User: My target is MraZ, a bacterial transcriptional regulator.
Target: MDADNFFGTYTPRLDDKSRLFLPAKFRPRLEGGIVLTRGQENCIYGWTTEAFGAFTDRIRETPFTNREARNFVRMLYSGASSEVPDKQGRISIPPVLRTWAGLERDVAVVGAMDRIEIWDARRWDEYSAGQEEQFSDMSDEVMPGIF
Starting minibinder: SEEELERKKIKLVDLLQIQTILIEPEIAEQIKSVIKRAREGGVSKEHVREAVKIIVKNKVRPELEIINLIKEILK

A model of the two together, with the target as the first chain:
Amino acid sequence: MDADNFFGTYTPRLDDKSRLFLPAKFRPRLEGGIVLTRGQENCIYGWTTEAFGAFTDRIRETPFTNREARNFVRMLYSGASSEVPDKQGRISIPPVLRTWAGLERDVAVVGAMDRIEIWDARRWDEYSAGQEEQFSDMSDEVMPGIF
Amino acid sequence: SEEELERKKIKLVDLLQIQTILIEPEIAEQIKSVIKRAREGGVSKEHVREAVKIIVKNKVRPELEIINLIKEILK
């Protein structure tokens, strides 16, 4: 249950071959393979094979009547890549996904419960700082005293 | 301005629907319930507040555009 979730933020670096050491705590769930896709906010989603399969089943069973959903699905699948971590826990990040995420050397690997997210580290810092502020403003208006 | 507000409400509901396919099914069902009622009867501020309560209570991390739309609709 909790062992199946991804939590925390790690800041590894890409090596000269654009490979990423997966955080040690994430490796057991990903040893059998990881599916990398484009993610919201120009990040990369990393899914277990099982989670991606379940997600695909939900997509097939759900008619999308709005353009936003159809565009999201199209972008997610068109860049999808299956990777298998090597014995040292490294995965290759395909060029199309590195370009999408604007990846340079410093990377943020973020647990997002049922998946991981891979971000350029500077973009993650900007995004997370901005979201914390905007989320707090939104929450205070609706549920005063929660934060 | 009135028509722009309606566009934001519709876009918010569309973006929330994407969020439901990216989060845990039990939480997604709560948000889907709000979406269904909002689409059937027109999006109200109370629907938006209800969605926010679900998001906050369950620690969902929504797309930033969702947060911005909520703030603009509820101001």
What is the site like?

Model: It is largely helical, mixing aromatic and methionine side chains with polar and charged ones. Every structure and outcome here is a computed prediction rather than a measurement. Mutations are always in the binder, and I flag target residues as such.

User: Would you expect valine in place of both Leu22 and Glu24, with histidine in place of Lys75, to help engagement?

Model: No, predicted engagement is far poorer, with no reliable pose. Leu22, in helix 1, rests against target Gln40, Trp47, Phe55 and Phe72, which shorter valine may not reach. The other two, both in loops, only graze the target.

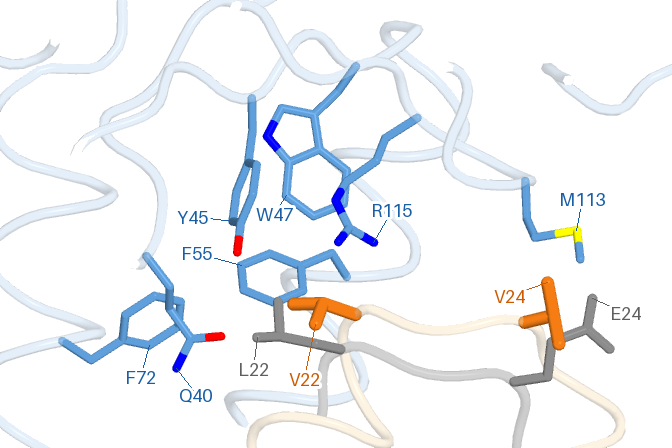
Valine in place of Leu22 and Glu24 (old gray, new orange), with target Phe55, Phe72 and Met113 (blue). Only one of the repeated predictions is pictured each time, with dashes for its possible hydrogen bonds; the text follows the consensus of the predictions, so the two can differ.

User: Is binding preserved with lysine in place of Arg61, alanine in place of Asn68 and phenylalanine in place of Leu74?

Model: No, predicted binding drops sharply, and placement is uncertain. Loop residue Arg61 pairs with target Glu117, an arrangement lysine may not reproduce, though the two peripheral mutations could also contribute.

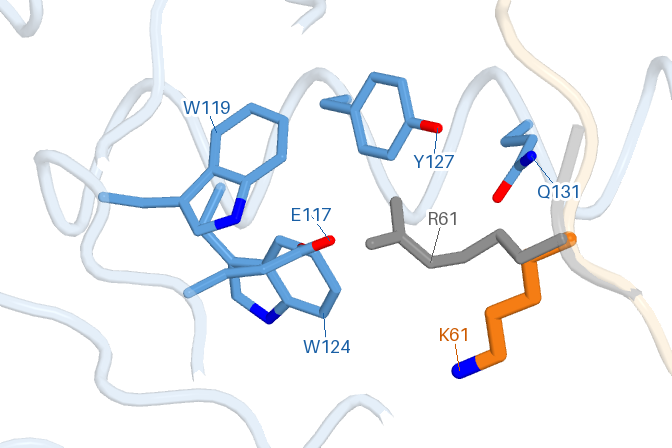
Lysine in place of Arg61, overlaid on the earlier pose, with target Glu117 and Tyr127.

User: What does asparagine in place of Asp14 do to the complex?

Model: It is predicted to strengthen it. Asp14, in helix 1, touches target Asn66, whereas asparagine hydrogen-bonds to target Asn66 and Glu68. Removing a negative charge beside that glutamate probably helps. This candidate becomes the reference, the design that subsequent mutations build on and are compared with.

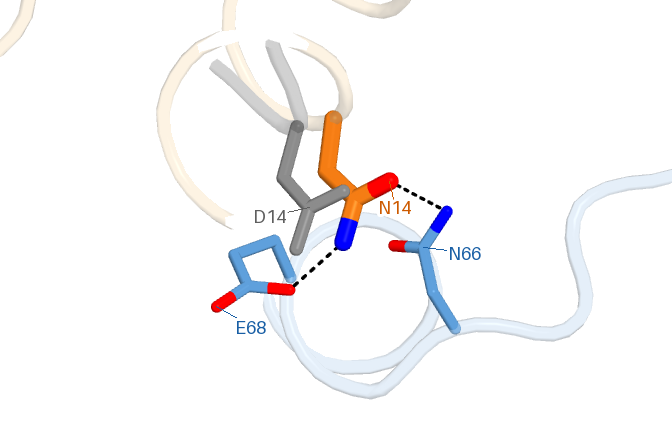
Asparagine in place of Asp14, with target Asn66 and Glu68.

User: Do lysine in place of Leu22, glycine in place of Arg49 and asparagine in place of Val52 improve binding, or are they a liability?

Model: They are a large predicted liability, leaving no convincing pose. Lysine brings charge to an aromatic patch, and the others may loosen helix 3 from target Val142.

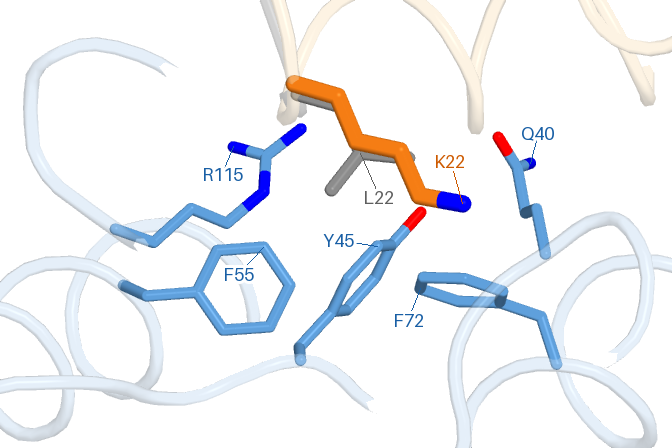
Lysine in place of Leu22, overlaid on the earlier pose, with target Phe55 and Phe72.

User: What's the effect of glutamine in place of Asn14, aspartate in place of Leu22 and methionine in place of Glu24?

Model: Strongly negative in the prediction, with placement unresolved. Aspartate probably suits Leu22's aromatic neighbours poorly, and longer glutamine may miss Asn14's hydrogen bonds.

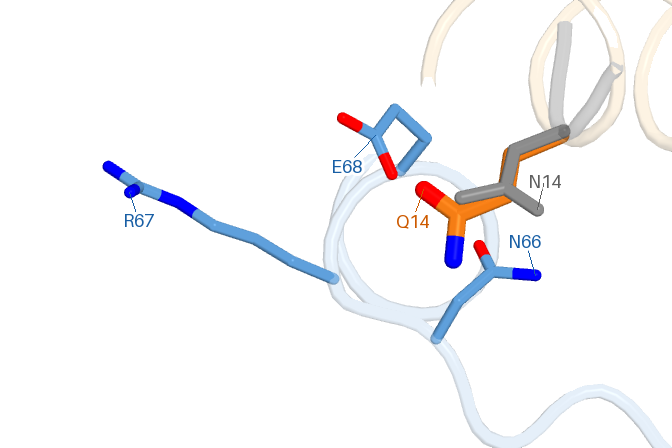
Glutamine in place of Asn14, overlaid on the earlier pose, with target Asn66 and Glu68.

User: Imagine only phenylalanine in place of Ile55. How would affinity compare?

Model: Predicted affinity is far lower, without a dependable pose. Ile55, in helix 3, lies against target Phe135, and a ring may not fit these surroundings.

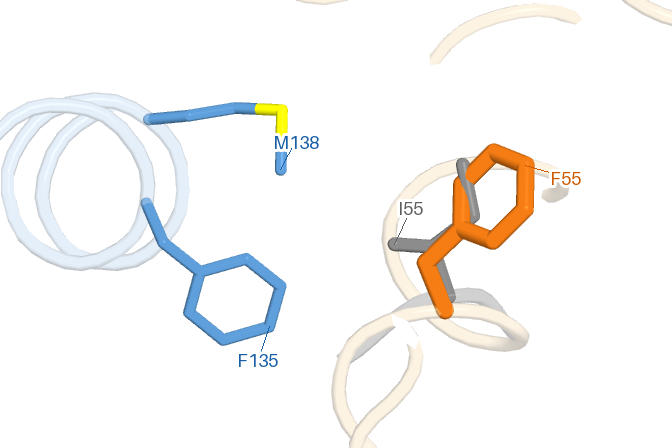
Phenylalanine in place of Ile55, overlaid on the earlier pose, with target Phe135 and Met138.

User: Would aspartate in place of Gln19, lysine in place of Ile70 and arginine in place of Lys71 help engagement?

Model: No, they are expected to hinder it greatly, and no clear pose emerges. Ile70 and Lys71, in helix 4, meet target Met138, whose nonpolar side chain probably prefers isoleucine to another charge.

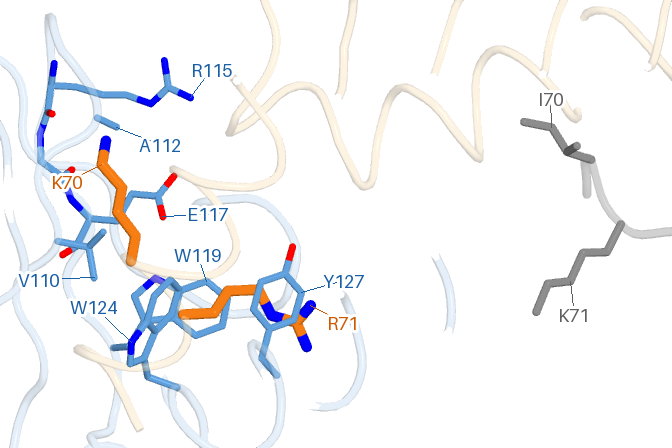
Lysine in place of Ile70 and arginine in place of Lys71, overlaid on the earlier pose, with target Glu117 and Trp119.

User: Is binding preserved with threonine in place of Lys11, valine in place of Leu22 and glutamate in place of Lys53?

Model: No, modelled binding is much reduced, with no trustworthy placement. Shortening Leu22 is again a suspect, but the lysines' contacts with target Glu68 and Met143 may matter too.

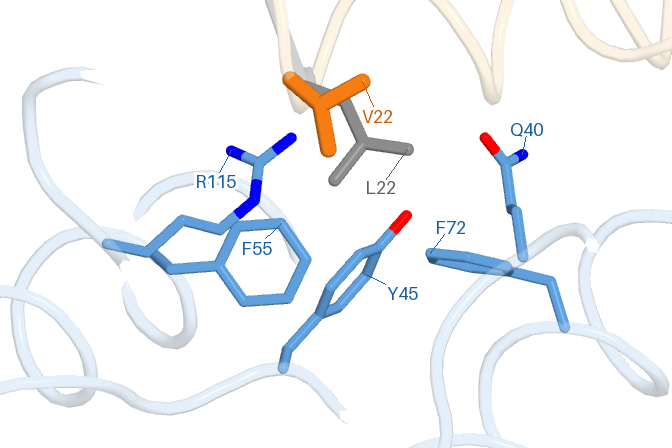
Valine in place of Leu22, overlaid on the earlier pose, with target Phe55 and Phe72.

User: What does leucine in place of Ile21 do to the complex?

Model: It strengthens the modelled complex and joins Asn14 in the reference. This helix 1 position still touches target Phe55 and Phe64 and keeps its backbone hydrogen bond to target Arg58, while its packing shifts from target Ile59 to that arginine. Leucine's different branching may fit better.

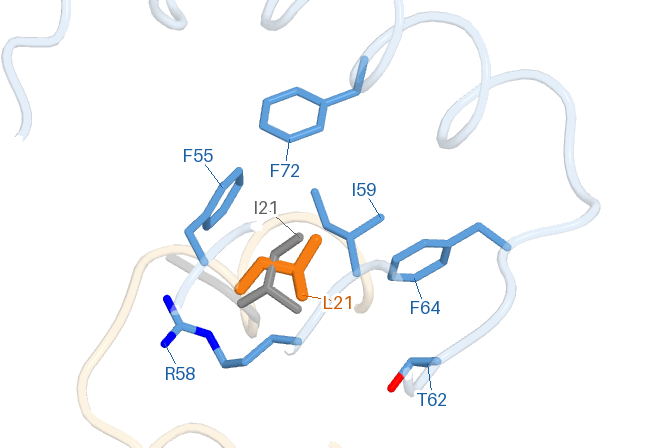
Leucine in place of Ile21, with target Phe55, Arg58 and Phe64.

User: Is proline in place of Glu63 an improvement or a liability?

Model: Neither; it is predicted to be neutral and is not kept. In this loop, proline rests on target Glu41 and removes a like-charge pairing. However, Arg61 loses its salt bridge to target Glu117, perhaps cancelling the benefit.

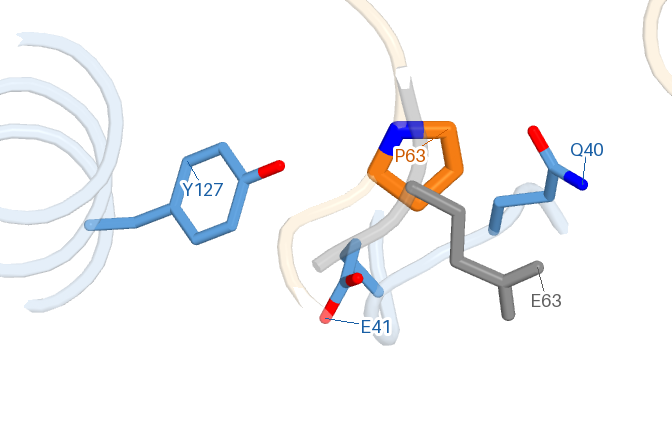
Proline in place of Glu63, with target Gln40 and Glu41.

User: What's the effect of phenylalanine in place of Ile55, now alongside Leu21?

Model: Strongly negative for predicted binding, again without a reliable pose. Ile55 now only brushes target Phe135 and Met138, so its contacts don't explain the drop.

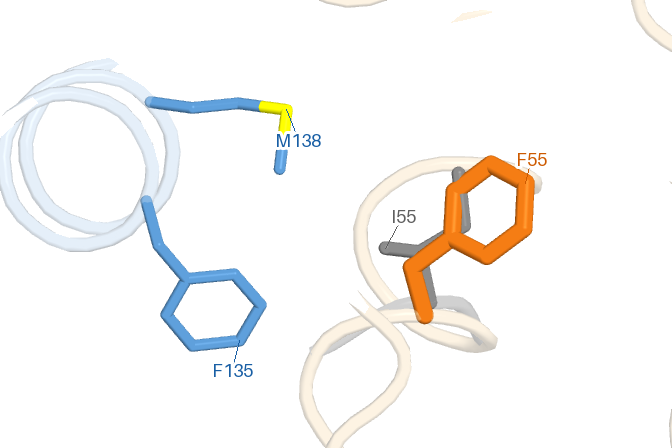
Phenylalanine in place of Ile55, overlaid on the earlier pose, with target Phe135 and Met138.

User: Imagine arginine in place of Asn14, aspartate in place of Arg61 and methionine in place of Leu64. How would affinity compare?

Model: Computed affinity is far lower. Arg14 gains a salt bridge to target Glu68 but loses the hydrogen bond to target Asn66. Asp61 gives up the bridge to target Glu117, and Met64 shifts off target Tyr127. Any of these could contribute.

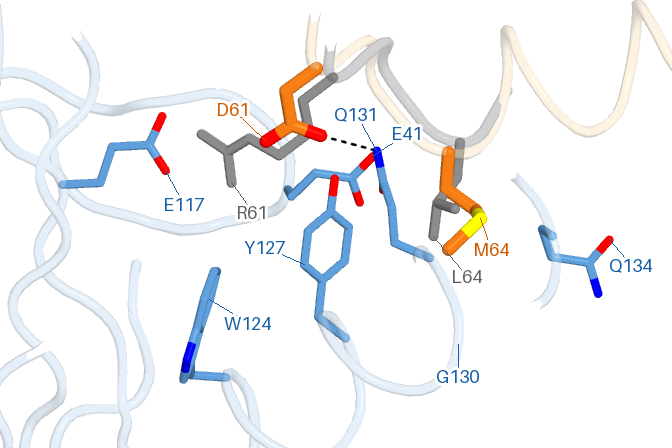
Methionine in place of Leu64 and aspartate in place of Arg61, with target Glu117, Tyr127 and Gln131.

User: Would proline in place of Ile55 help engagement?

Model: No, predicted engagement is far weaker. The faint contacts with target Phe135 and Met138 disappear, and proline, lacking a backbone amide hydrogen, probably disturbs helix 3.

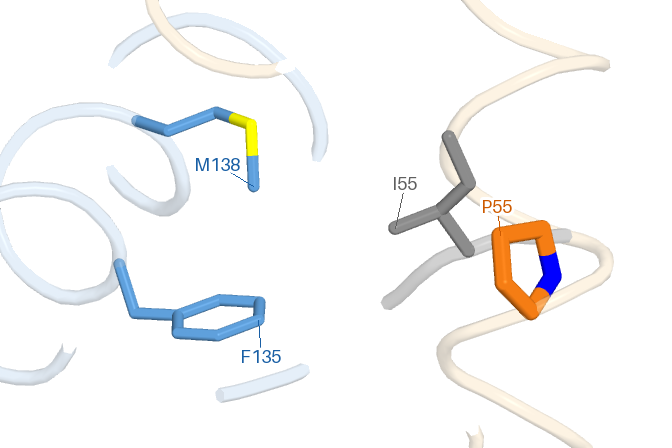
Proline in place of Ile55, with target Phe135 and Met138.

User: Is binding preserved with alanine in place of Val52, phenylalanine in place of Ile55 and proline in place of Glu63?

Model: Preserved and greatly improved in the prediction, so all three enter the reference. Ala52 still meets target Met138 and Val142, the binder's Phe55 only skims the target, and Pro63 replaces a repulsion with packing against target Glu41. Smaller alanine may make room for the ring one helical turn away, but no candidate isolates it, so the credit goes to the combination.

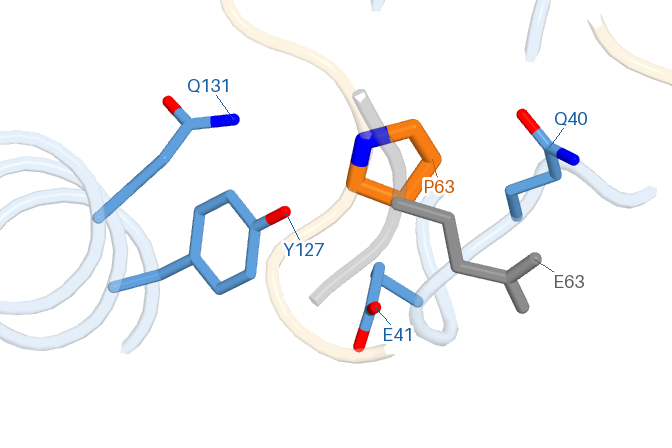
Proline in place of Glu63, with target Gln40, Glu41 and Tyr127.

User: What do glutamine in place of Leu64, methionine in place of Ile67 and serine in place of Asn68 do to the complex?

Model: They are predicted to weaken it. Met67 and Ser68 add contacts, but positions 64 and 65 lose their backbone hydrogen bonds to target Glu41, which may anchor the start of helix 4.

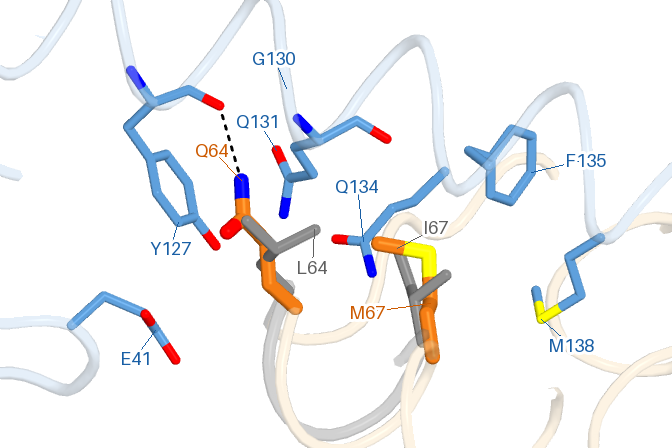
Glutamine in place of Leu64 and methionine in place of Ile67, with target Glu41, Tyr127 and Gln134.

User: Is tryptophan in place of the binder's Phe55 an improvement or a liability?

Model: Neither; computed binding is similar, and phenylalanine stays. Both rings merely graze target Phe135 and Met138.

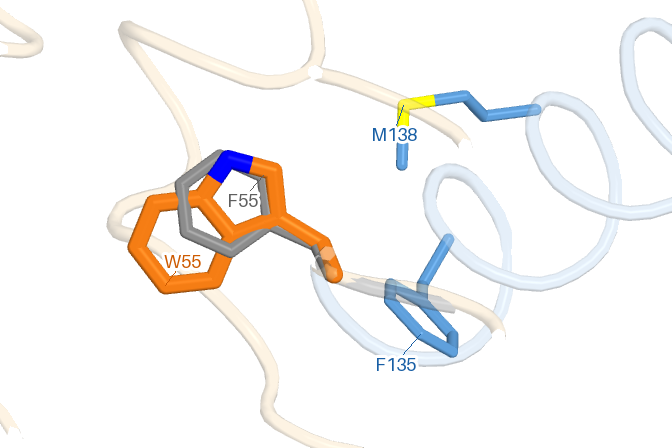
Tryptophan in place of binder Phe55, with target Phe135 and Met138.

User: What's the effect of asparagine in place of Ile18, lysine in place of Gln19 and histidine in place of Lys53?

Model: Strongly negative, as modelled. Asn18 gains a hydrogen bond to the target's backbone but loses packing against target Glu68 and Ala69, while Lys19 drops the hydrogen bond to target Gln40. Both may loosen helix 1.

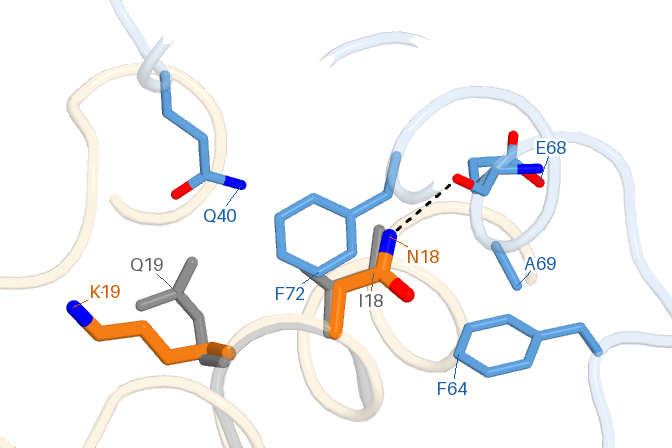
Asparagine in place of Ile18 and lysine in place of Gln19, with target Gln40, Ala69 and Phe72.

User: Imagine arginine in place of both Leu22 and Leu74, with lysine in place of Glu24. How would affinity compare?

Model: Expected affinity is far lower. The arginines form salt bridges with target Glu117 and Glu141, but Arg22 leaves target Phe55 and Phe72 and sits near the target's like-charged Arg115. The new pairs apparently cannot repay the lost nonpolar packing.

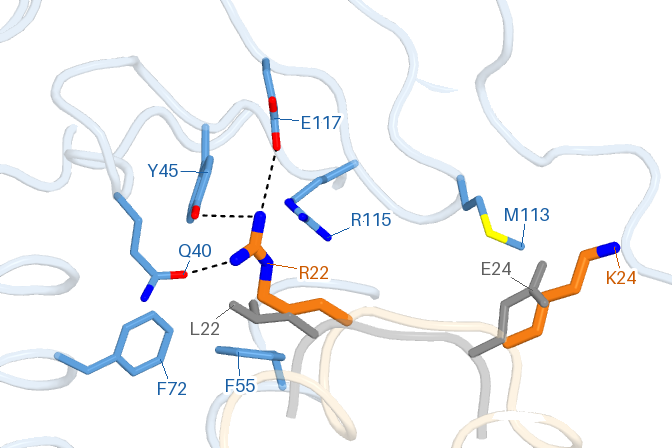
Arginine in place of Leu22 and lysine in place of Glu24, with target Phe72, Arg115 and Glu117.

User: Would lysine in place of Glu65 help engagement?

Model: No, predicted engagement seems unaffected, and the reference stands. Lysine removes a like charge near target Glu41, but either residue bonds to it through the backbone, which may matter more.

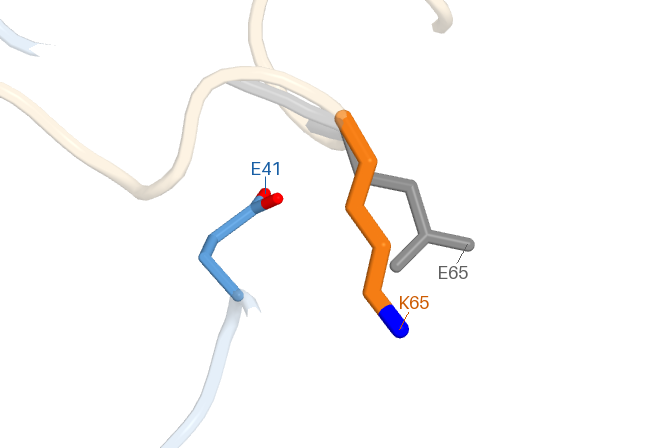
Lysine in place of Glu65, with target Glu41.

User: Which candidate ranks highest overall?

Model: The one carrying Asn14, Leu21, Ala52, Phe55 and Pro63. It ranks far above the start, with a confidently predicted interface.
Sequence: SEEELERKKIKLVNLLQIQTLLIEPEIAEQIKSVIKRAREGGVSKEHVREAAKIFVKNKVRPPLEIINLIKEILK

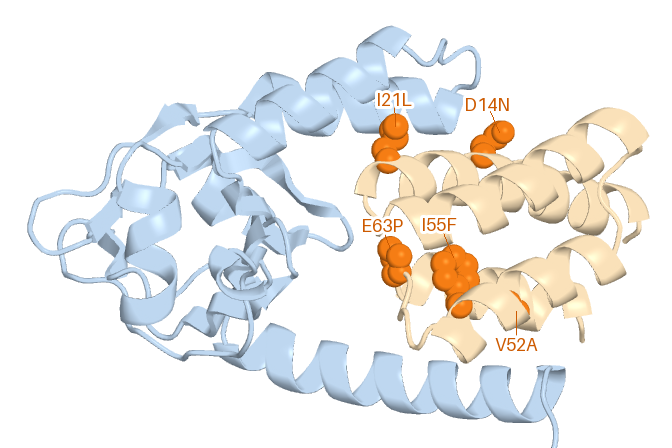
The whole complex, with the target pale blue, the binder pale orange and mutated side chains as orange spheres.

User: What does this target want from a binder?

Model: The predictions favor nonpolar Ile18, Leu21 and Leu22 against target Phe55, Phe64 and Phe72, with neutral, hydrogen-bonding Asn14 beside target Glu68. Nonpolar Ala52, Val56, Ile67 and Ile70 cover a second patch around target Phe135, Met138 and Val142, while the backbone at binder positions 64 and 65 holds target Glu41.

They favor a ring at binder position 55 only alongside Ala52 and Pro63, and disfavor proline there. They also argue against shortening or charging Leu22, replacing Arg61, or making binder positions 18, 64 and 70 polar, though that evidence comes from combined mutations.